# Nanobody mutations against a helix-turn-helix protein

Target, a DNA-binding helix-turn-helix protein from the Terrabacteria group: MDVRNKIKQIRLQSLLSQQDFAKQINVSFCTVNRWENGKAIPNYKALSNIKDFCKKRGIAFDVDIIHVEESK

Starting nanobody, numbered sequentially along the chain: EVQLVESGGGLVQPGRSLTLSCAASGFTISGNVGGWYRQAPGKQRELVAAIDGDDTFYADSVKGRFTISRDNAKNSIYLQMNSLRPEDTALYYCAILRVIYDGSGTRYSKIYWGQGTQVTVSS

Here is the predicted structure of the unmutated complex.
């Protein structure tokens, strides 16, 4: 499952607009839009915020993206 | 006044189909995120499907069997449920995230819920 689809699934599972989701995870609307269009991937801080968001809402969060992002 | 009215639930045998409808009044569904949730007795309410423009989401348990759609002209969202199983038995709720600007121009959003429509799948 690509990161674009995973972010979209998390957001839609919460029934949030891209702007409302961005606000909840402390990033810009443009950042979420770029993630969902495949133009960017979340960094470690953004993934941590998304993980916290999912924990609060009982959403399962696959961390494969975190392991890839943390590679040097 | 904002109102969501679900319809289309009922008692059906396994393998049959139902179409749920959710008609919105008091606001326009165009541009808003919509979805269908369900809650079985003793379980937490779970998202079944969501729609935002052309983007859709389906829970793994219903993927390939259920289809969410929207008709902006009728201000409604639908859930086509095919190949129904006993585990699909639940109270199904329509939900729509409405974006609201208050008198000061501050943007916020609110989720509106219908009263639910019962789907029972039993032989």
């Amino acid at each position: 499952m690509d990161v674009r689809n995973k972010i979209k699934q998390i957001r839609l599972q919460s029934l949030l607009s891209q702007q409302d989701f961005a606000k909840q995870i402390n990033v810009s609307f443009c950042t979420v839009n770029r993630w969902e269009n495949g133009k960017a991937i979340p960094n470690y801080k953004a993934l941590s915020n998304i993980k916290d968001f999912c924990k609060k809402r009982g959403i399962a969060f696959d961390v494969d993206i975190i392991h890839v992002e943390e590679s040097k | 006044e904002v109102q969501l009215v679900e319809s289309g639930g009922g008692l059906v045998q396994p393998g049959r189909s139902l179409t749920l409808s959710c008609a919105a009044s008091g606001f326009t569904i165009s541009g808003n995120v919509g979805g269908w949730y369900r809650q079985a007795p003793g379980k937490q309410r779970e998202l079944v499907a969501a729609i935002d423009g052309d983007d859709t989401f389906y829970a793994d348990s219903v993927k390939g069997r259920f289809t969410i759609s929207r008709d902006n002209a009728k201000n409604s969202i639908y859930l086509q449920m095919n190949s129904l199983r006993p585990e699909d038995t639940a109270l199904y709720y329509c939900a729509i995230l409405r974006v609201i600007y208050d008198g000061s121009g501050t943007r916020y959003s609110k989720i509106y819920w219908g009263q639910g429509t019962q789907v029972t799948v039993s032989s």

All structures and binding effects here are computed by a model, not measured.

## 1. D52A + I111V

Binder Asp52 in CDR2 forms a salt bridge with target Arg11, and Ile111 in CDR3 rests against target Leu15. The candidate underperforms the starting design in silico. The model cannot place it reliably. Losing the charge pair is a plausible cause, though the shorter valine may also contribute.

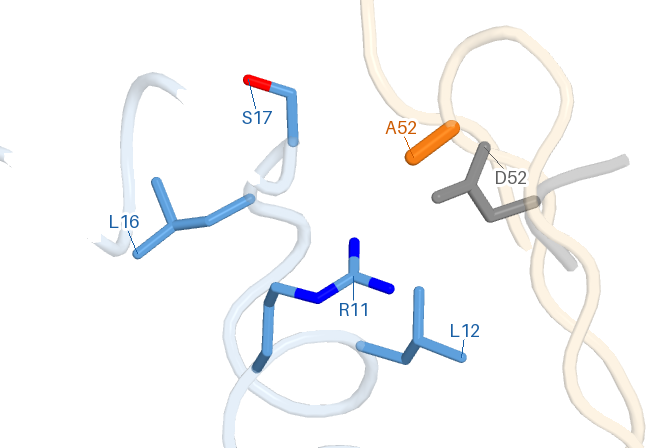
D52A near target Arg11, Leu12, Leu16 and Ser17, with the old side chain gray, the new one orange and target residues blue. Each close-up shows one of several predicted models, with close polar atoms joined by dashes; some don't hold up in repeat predictions, and the text doesn't count them.

## 2. D52Y + F57W

Both mutations lie in CDR2, where Asp52 pairs with target Arg11 and Phe57 covers Gln9, Leu12 and Gln13 on a target helix. Together they are predicted to be harmful. No dependable binding mode emerges, perhaps because the pair removes a charge while adding bulk against the helix.

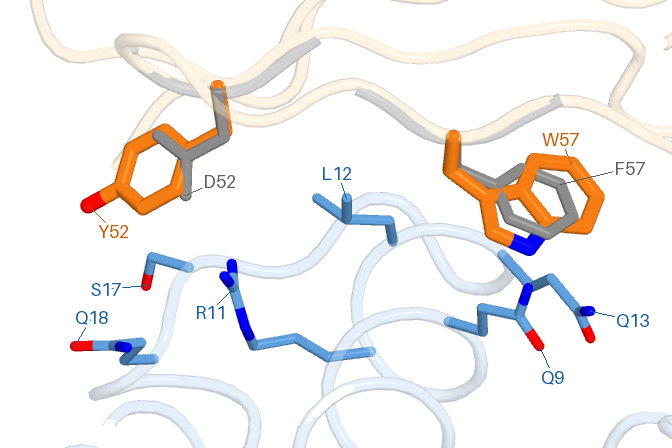
D52Y + F57W overlaid on the earlier pose, near target Gln9, Arg11, Leu12 and Gln13.

## 3. T106I

Thr106 in CDR3 has no lasting contact with the target. Isoleucine here underperforms in silico and leaves the binder's placement uncertain. The contacts do not explain the loss.

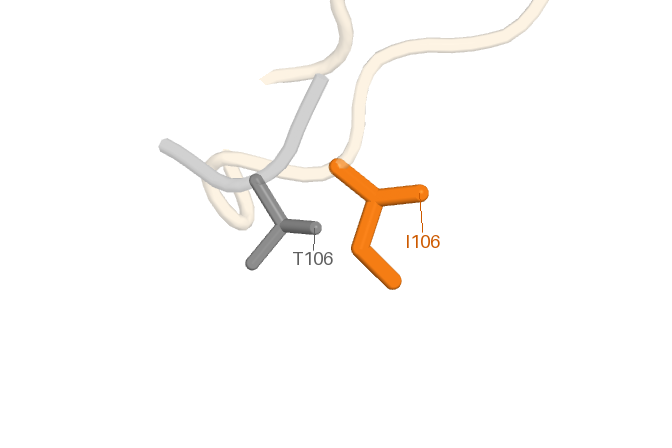
T106I, with no target residue close enough to draw.

## 4. G34A + G35Y + D55E + R107T

In CDR1, Gly34 and Gly35 graze target Leu15. CDR2's Asp55 forms a salt bridge with target Lys8, close to the like-charged target Glu36. CDR3's Arg107 meets the target through a hydrogen bond to Ser17, packing against Gln19 and a salt bridge with Asp20.

The combination is predicted to be harmful, so the starting sequence remains the working design. The modelled complex is unreliable, and crowding near target Leu15 cannot be separated from disruption of the polar contacts.

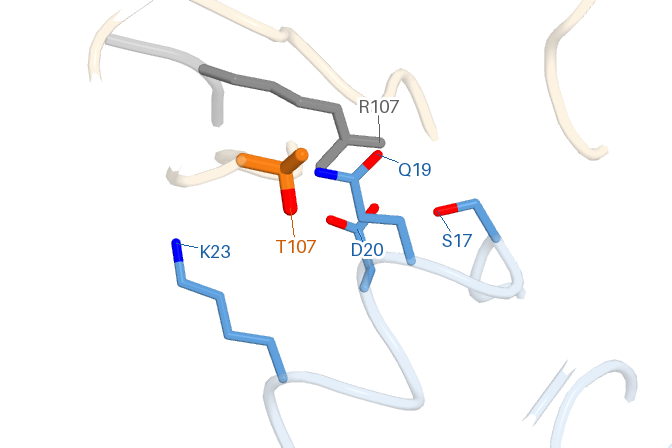
R107T overlaid on the earlier pose, near target Ser17, Gln19, Asp20 and Lys23.

## 5. Y108H

Tyr108 sits in CDR3 without engaging the target consistently. The candidate outperforms the working design in silico and replaces it.

His108 makes no regular contact either. Elsewhere, binder Asp52 gains packing against target Leu12, while binder Phe57 loses its contact with target Gln9. A small shift in how the binder sits may underlie the gain.

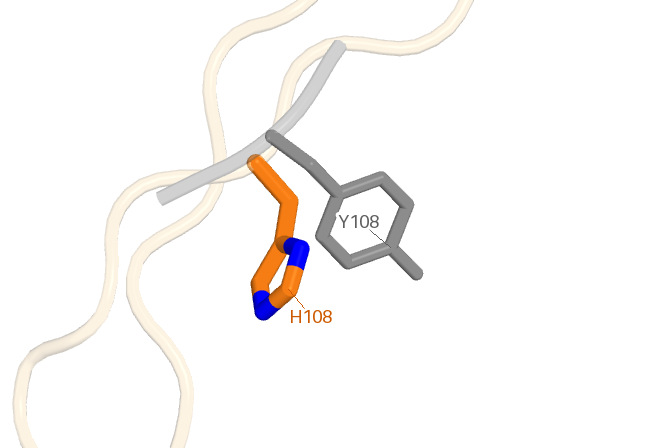
Y108H, with no target residue within drawing range.

## 6. I29V + I100Y

Neither Ile29 in CDR1 nor Ile100 in CDR3 holds a stable target contact. The pair is predicted to be helpful, and both mutations carry forward.

The new side chains also stay out of the interface, and binder Arg107 loses a hydrogen bond to target Gln19. These contacts offer no reason for the improvement, and neither mutation can be credited alone.

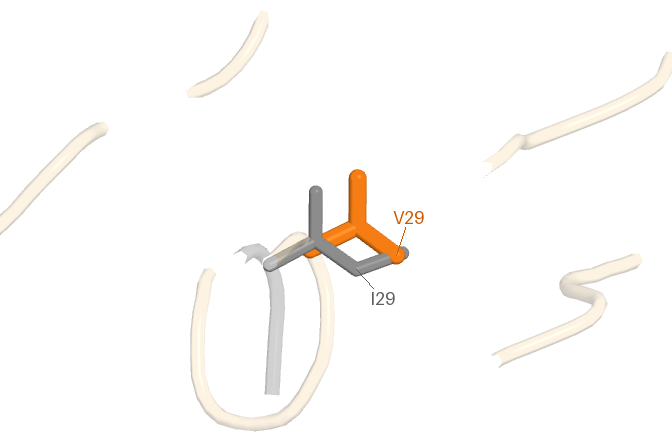
I29V, with no target residue near enough to show.

## 7. V29I + N32D

This candidate restores Ile29 and puts an acid at position 32, two CDR1 sites without persistent target contacts. It underperforms by a wide margin in silico.

Neither new residue engages the target. In CDR2, however, Thr56 loses a backbone hydrogen bond to target Gln9, and Asp55 is no longer close to target Glu36. The CDR1 changes may disturb the neighboring loop indirectly.

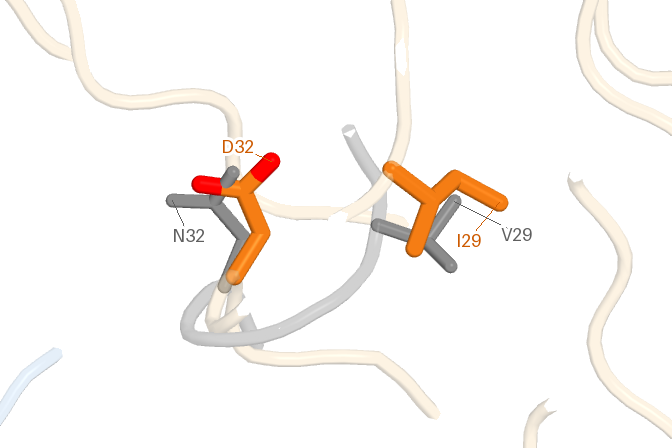
V29I + N32D, with no target residue close enough to draw.

## 8. V33Y + D55Y

Val33 in CDR1 lies against target Leu15, while binder Asp55 pairs with target Lys8. Two tyrosines here are predicted to be very harmful. The model finds no convincing placement. A ring may be too large for the valine's space, and a neutral residue at position 55 cannot keep the salt bridge.

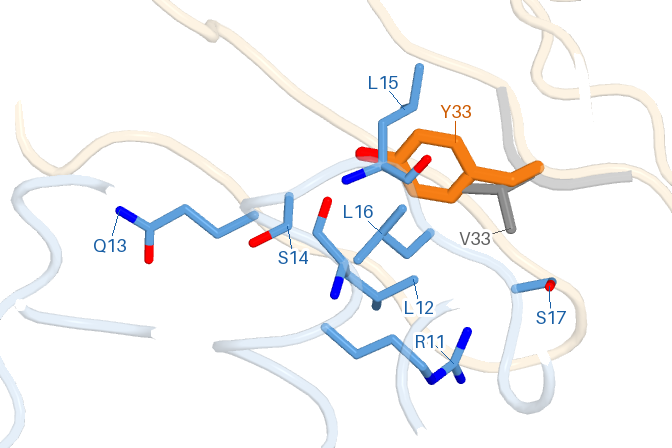
V33Y overlaid on the earlier pose, beside target residues Arg11 through Ser17.

## 9. G103S + R107Y + K110R + I111L

All four mutations fall in CDR3. Arg107 engages target Ser17, Gln19 and Asp20, Ile111 touches target Leu15, and Gly103 and Lys110 have no regular partners. In silico the candidate outperforms the working design, and all four are kept.

Tyr107 hydrogen-bonds to target Ser17 and Asp20 and lies against target Gln19 and Asp20. Binder Tyr101 gains a hydrogen bond to target Gln19. Leu111 only brushes target Leu15, while Ser103 and Arg110 remain unengaged. The tyrosine contacts may more than repay the lost salt bridge, but this candidate alone cannot assign the credit.

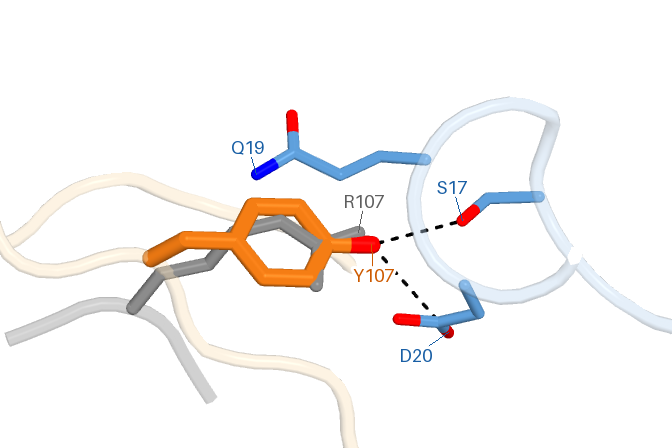
R107Y beside target Ser17, Gln19 and Asp20.

## 10. D55W

Binder Asp55 both leans on target Lys8 and pairs with its charge, despite the nearby target Glu36. The mutation is predicted to be strongly harmful.

Trp55 lies against target Asn5 and Lys8 but forms no salt bridge. The charge pair appears to be worth more than the added surface or any relief from repulsion.

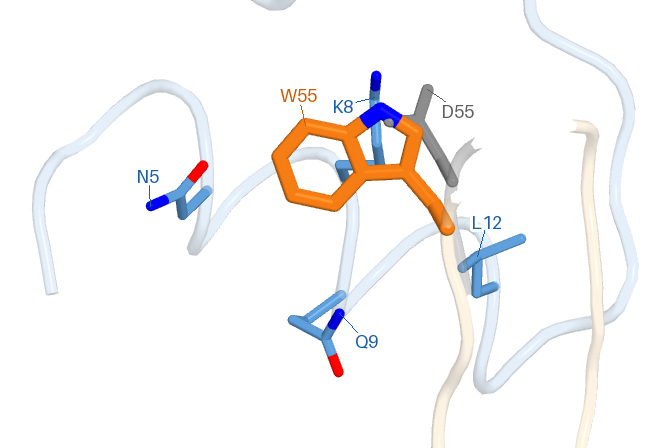
D55W beside target Asn5, Lys8, Gln9 and Leu12.

## 11. V33D

Binder Val33 makes a hydrophobic contact with Leu15 in a target loop. With aspartate, the candidate greatly underperforms in silico and cannot be positioned reliably. The likely cost is stripping water from a charged group to set it against a leucine, which offers no polar partner.

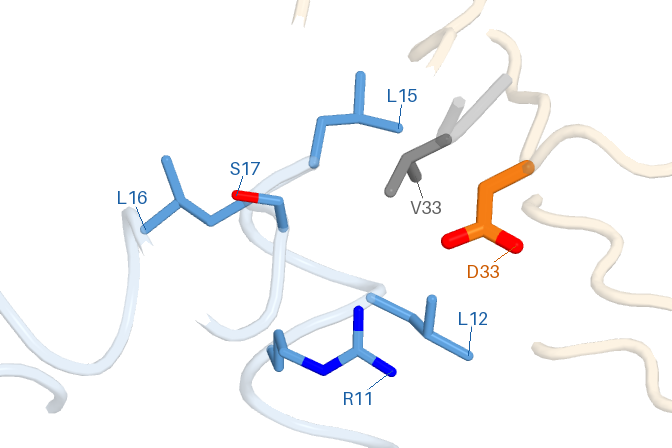
V33D near target Arg11, Leu12, Leu15, Leu16 and Ser17.

## 12. D55E + S109R

Binder Asp55 pairs with target Lys8, and Ser109 in CDR3 hydrogen-bonds to target Asp20. Lengthening both side chains is predicted to be very harmful.

No trustworthy complex results, even though both new charges complement those partners. Reach and fit may matter as much as charge, though either mutation could be responsible.

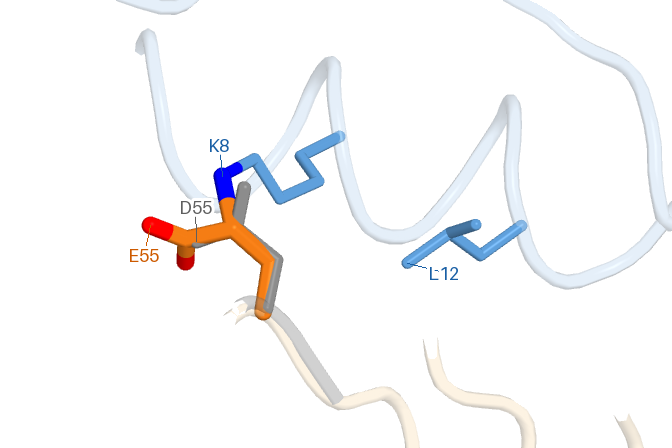
D55E beside target Lys8 and Leu12.

## 13. F57L + A95I + V99L + Y107T

In the working design, Phe57 covers target Gln9, Leu12 and Gln13, and Tyr107 engages target Ser17, Gln19 and Asp20. CDR3's Ala95 and Val99 lightly touch target Leu15 and Ser17, respectively.

The candidate underperforms heavily in silico. Its placement is uncertain. Removing aromatic rings from two parts of the interface is a plausible cause, and the added bulk at positions 95 and 99 may contribute.

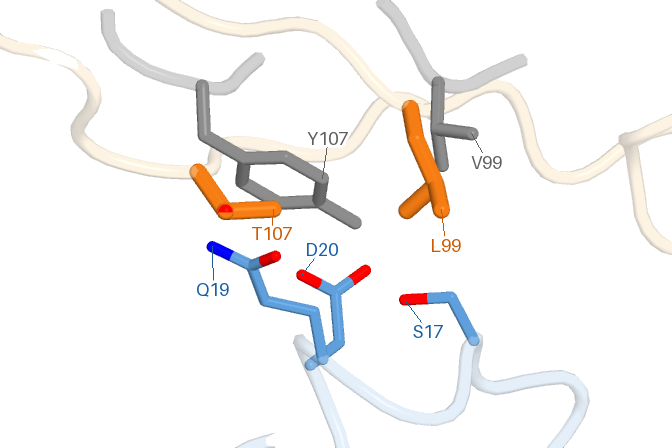
V99L + Y107T overlaid on the earlier pose, near target Ser17, Gln19 and Asp20.

## 14. Y107R

Arginine returns in place of binder Tyr107, which hydrogen-bonds to target Ser17 and Asp20 and rests on target Gln19 and Asp20. The reversal is predicted to be harmful.

Arg107 recovers the salt bridge with target Asp20 and hydrogen-bonds to target Ser17 and Gln19, but binder Tyr101 loses its bond to that glutamine. This single change isolates a preference for tyrosine, perhaps because its ring fits the surface while letting Tyr101 take part.

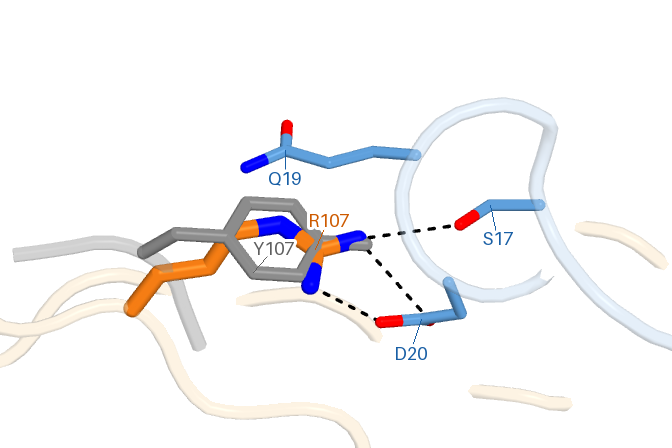
Y107R beside target Ser17, Gln19 and Asp20.

## 15. D52M

Binder Asp52 pairs with target Arg11 and touches target Leu12. Methionine underperforms by a large margin in silico.

Met52 makes only glancing contact with either residue, so little packing replaces the salt bridge. This suggests that the acid matters, consistent with the candidates that put alanine or tyrosine here.

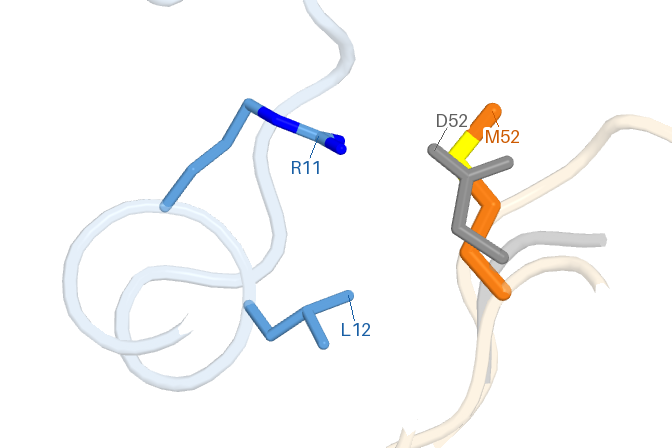
D52M beside target Arg11 and Leu12.

## 16. T56S + F57W + Y101H + Y107H

In CDR2, Thr56 makes a backbone hydrogen bond to target Gln9, and Phe57 lies along the same helix. In CDR3, Tyr101 hydrogen-bonds to target Gln19, and Tyr107 to target Ser17 and Asp20. The set is predicted to be strongly harmful.

Ser56 and Trp57 preserve the CDR2 contacts, and framework Leu47 gains one with target Leu15. Both histidines lose the tyrosines' hydrogen bonds: His101 just skims target Gln19, and His107 retains only packing against it. The shorter CDR3 rings are therefore the likelier cause.

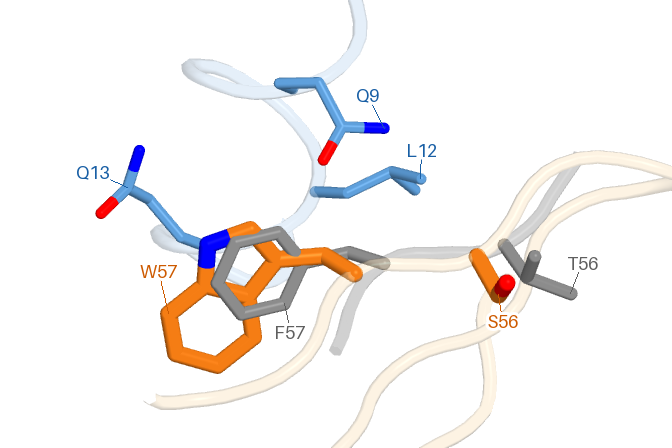
T56S + F57W beside target Gln9, Leu12 and Gln13.

## 17. F57W

Binder Phe57, which covers target Gln9, Leu12 and Gln13, now changes alone. The mutation is predicted to be harmless but brings no clear gain, so phenylalanine stays.

Trp57 covers the same residues, suggesting that either ring suits this helix face. The losses in candidates 2 and 16 thus probably depend on their other mutations.

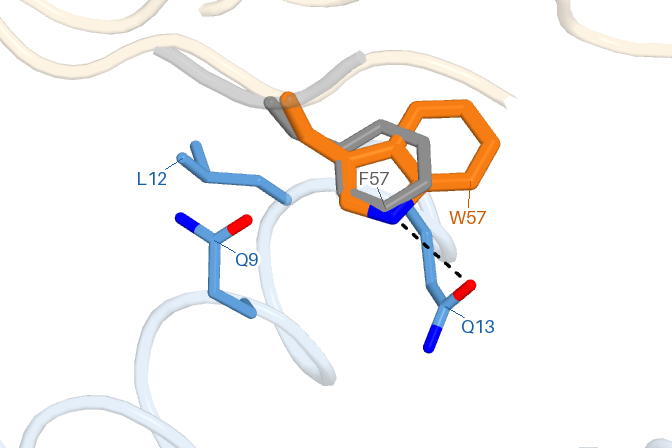
F57W beside target Gln9, Leu12 and Gln13.

## 18. Y100I + Y107R

Two CDR3 positions revert: Tyr100, which has no stable target partner, and Tyr107, which engages target Ser17, Gln19 and Asp20. The candidate underperforms the working design in silico.

Ile100 stays unengaged. Arg107 contacts the same target residues, forming a salt bridge with Asp20, but also sits near the positive target Lys23. Binder Tyr101 again loses its hydrogen bond, and packing against target Ser17 passes from binder Leu97 to binder Val33. The result resembles Y107R alone, leaving the role of position 100 unresolved.

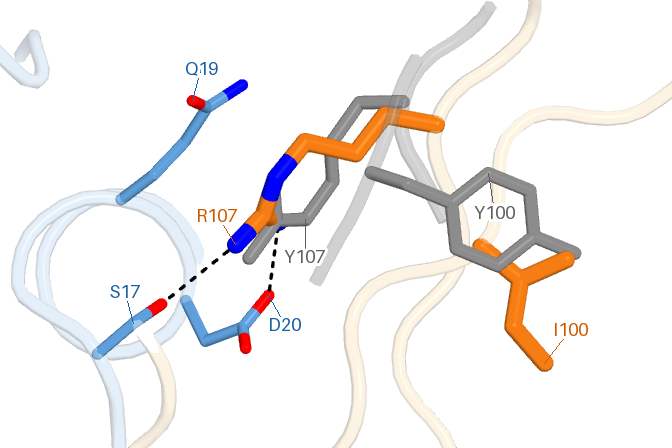
Y100I + Y107R with target Ser17, Gln19 and Asp20.

## 19. Y107A

Alanine removes the ring and hydroxyl with which binder Tyr107 meets target Ser17, Gln19 and Asp20. The mutation is predicted to be very harmful, and the model no longer settles on a binding mode. The loss exceeds that with arginine, probably because arginine can still reach this polar patch.

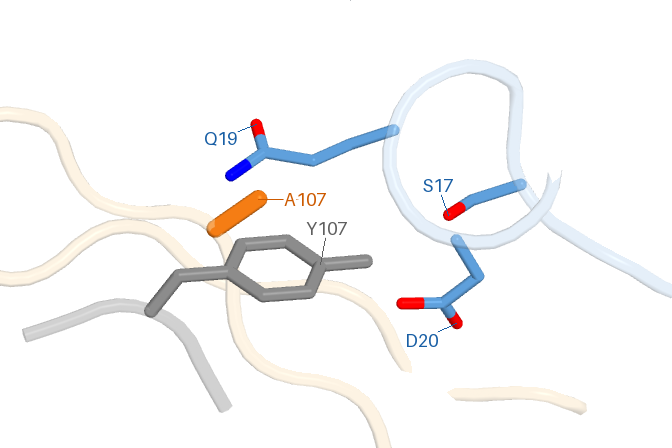
Y107A overlaid on the earlier pose, near target Ser17, Gln19 and Asp20.

## Final design and target preferences

The best design is candidate 9, which carries I29V + I100Y + G103S + R107Y + Y108H + K110R + I111L. It far outperforms the starting design in silico, with moderate confidence in the predicted interface.

Final sequence: EVQLVESGGGLVQPGRSLTLSCAASGFTVSGNVGGWYRQAPGKQRELVAAIDGDDTFYADSVKGRFTISRDNAKNSIYLQMNSLRPEDTALYYCAILRVYYDSSGTYHSRLYWGQGTQVTVSS

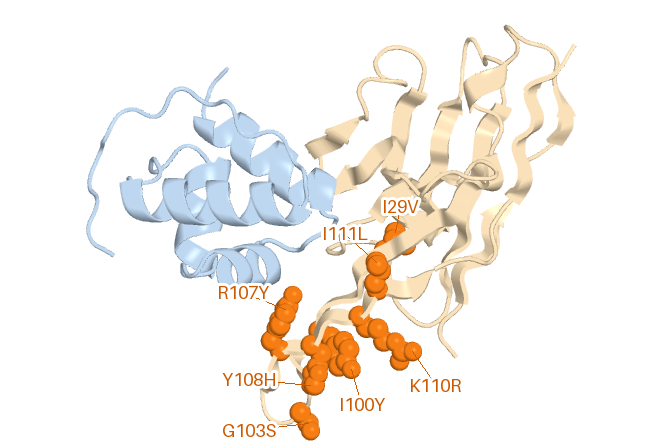
The final complex, with the target pale blue, the binder pale orange and side chains that differ from the start as orange spheres.

Along the target helix from Lys8 to Gln13, the predictions favor short acids and an aromatic ring in CDR2. Binder Asp52 pairs with target Arg11, Asp55 with target Lys8, and phenylalanine or tryptophan at position 57 covers the helix face. Binder Leu47, Ala50 and the backbone hydrogen bond at Thr56 complete this patch.

At the target loop, the modelled contacts are largely hydrophobic. Binder Val33 and Tyr37 meet target Leu15, and binder Leu97 lies against target Leu16 and Ser17. For the polar patch of target Ser17, Gln19 and Asp20, the predictions favor tyrosine at binder position 107, supported by hydrogen bonds from Tyr101 and Ser109.

They disfavor trading either CDR2 acid for a hydrophobic residue, placing an acid at binder position 33, or shrinking Tyr107. Larger residues at 33 and 109 also look risky, though they appear only in combinations. Positions without direct contacts can move predicted binding in either direction, so they should not be assumed neutral.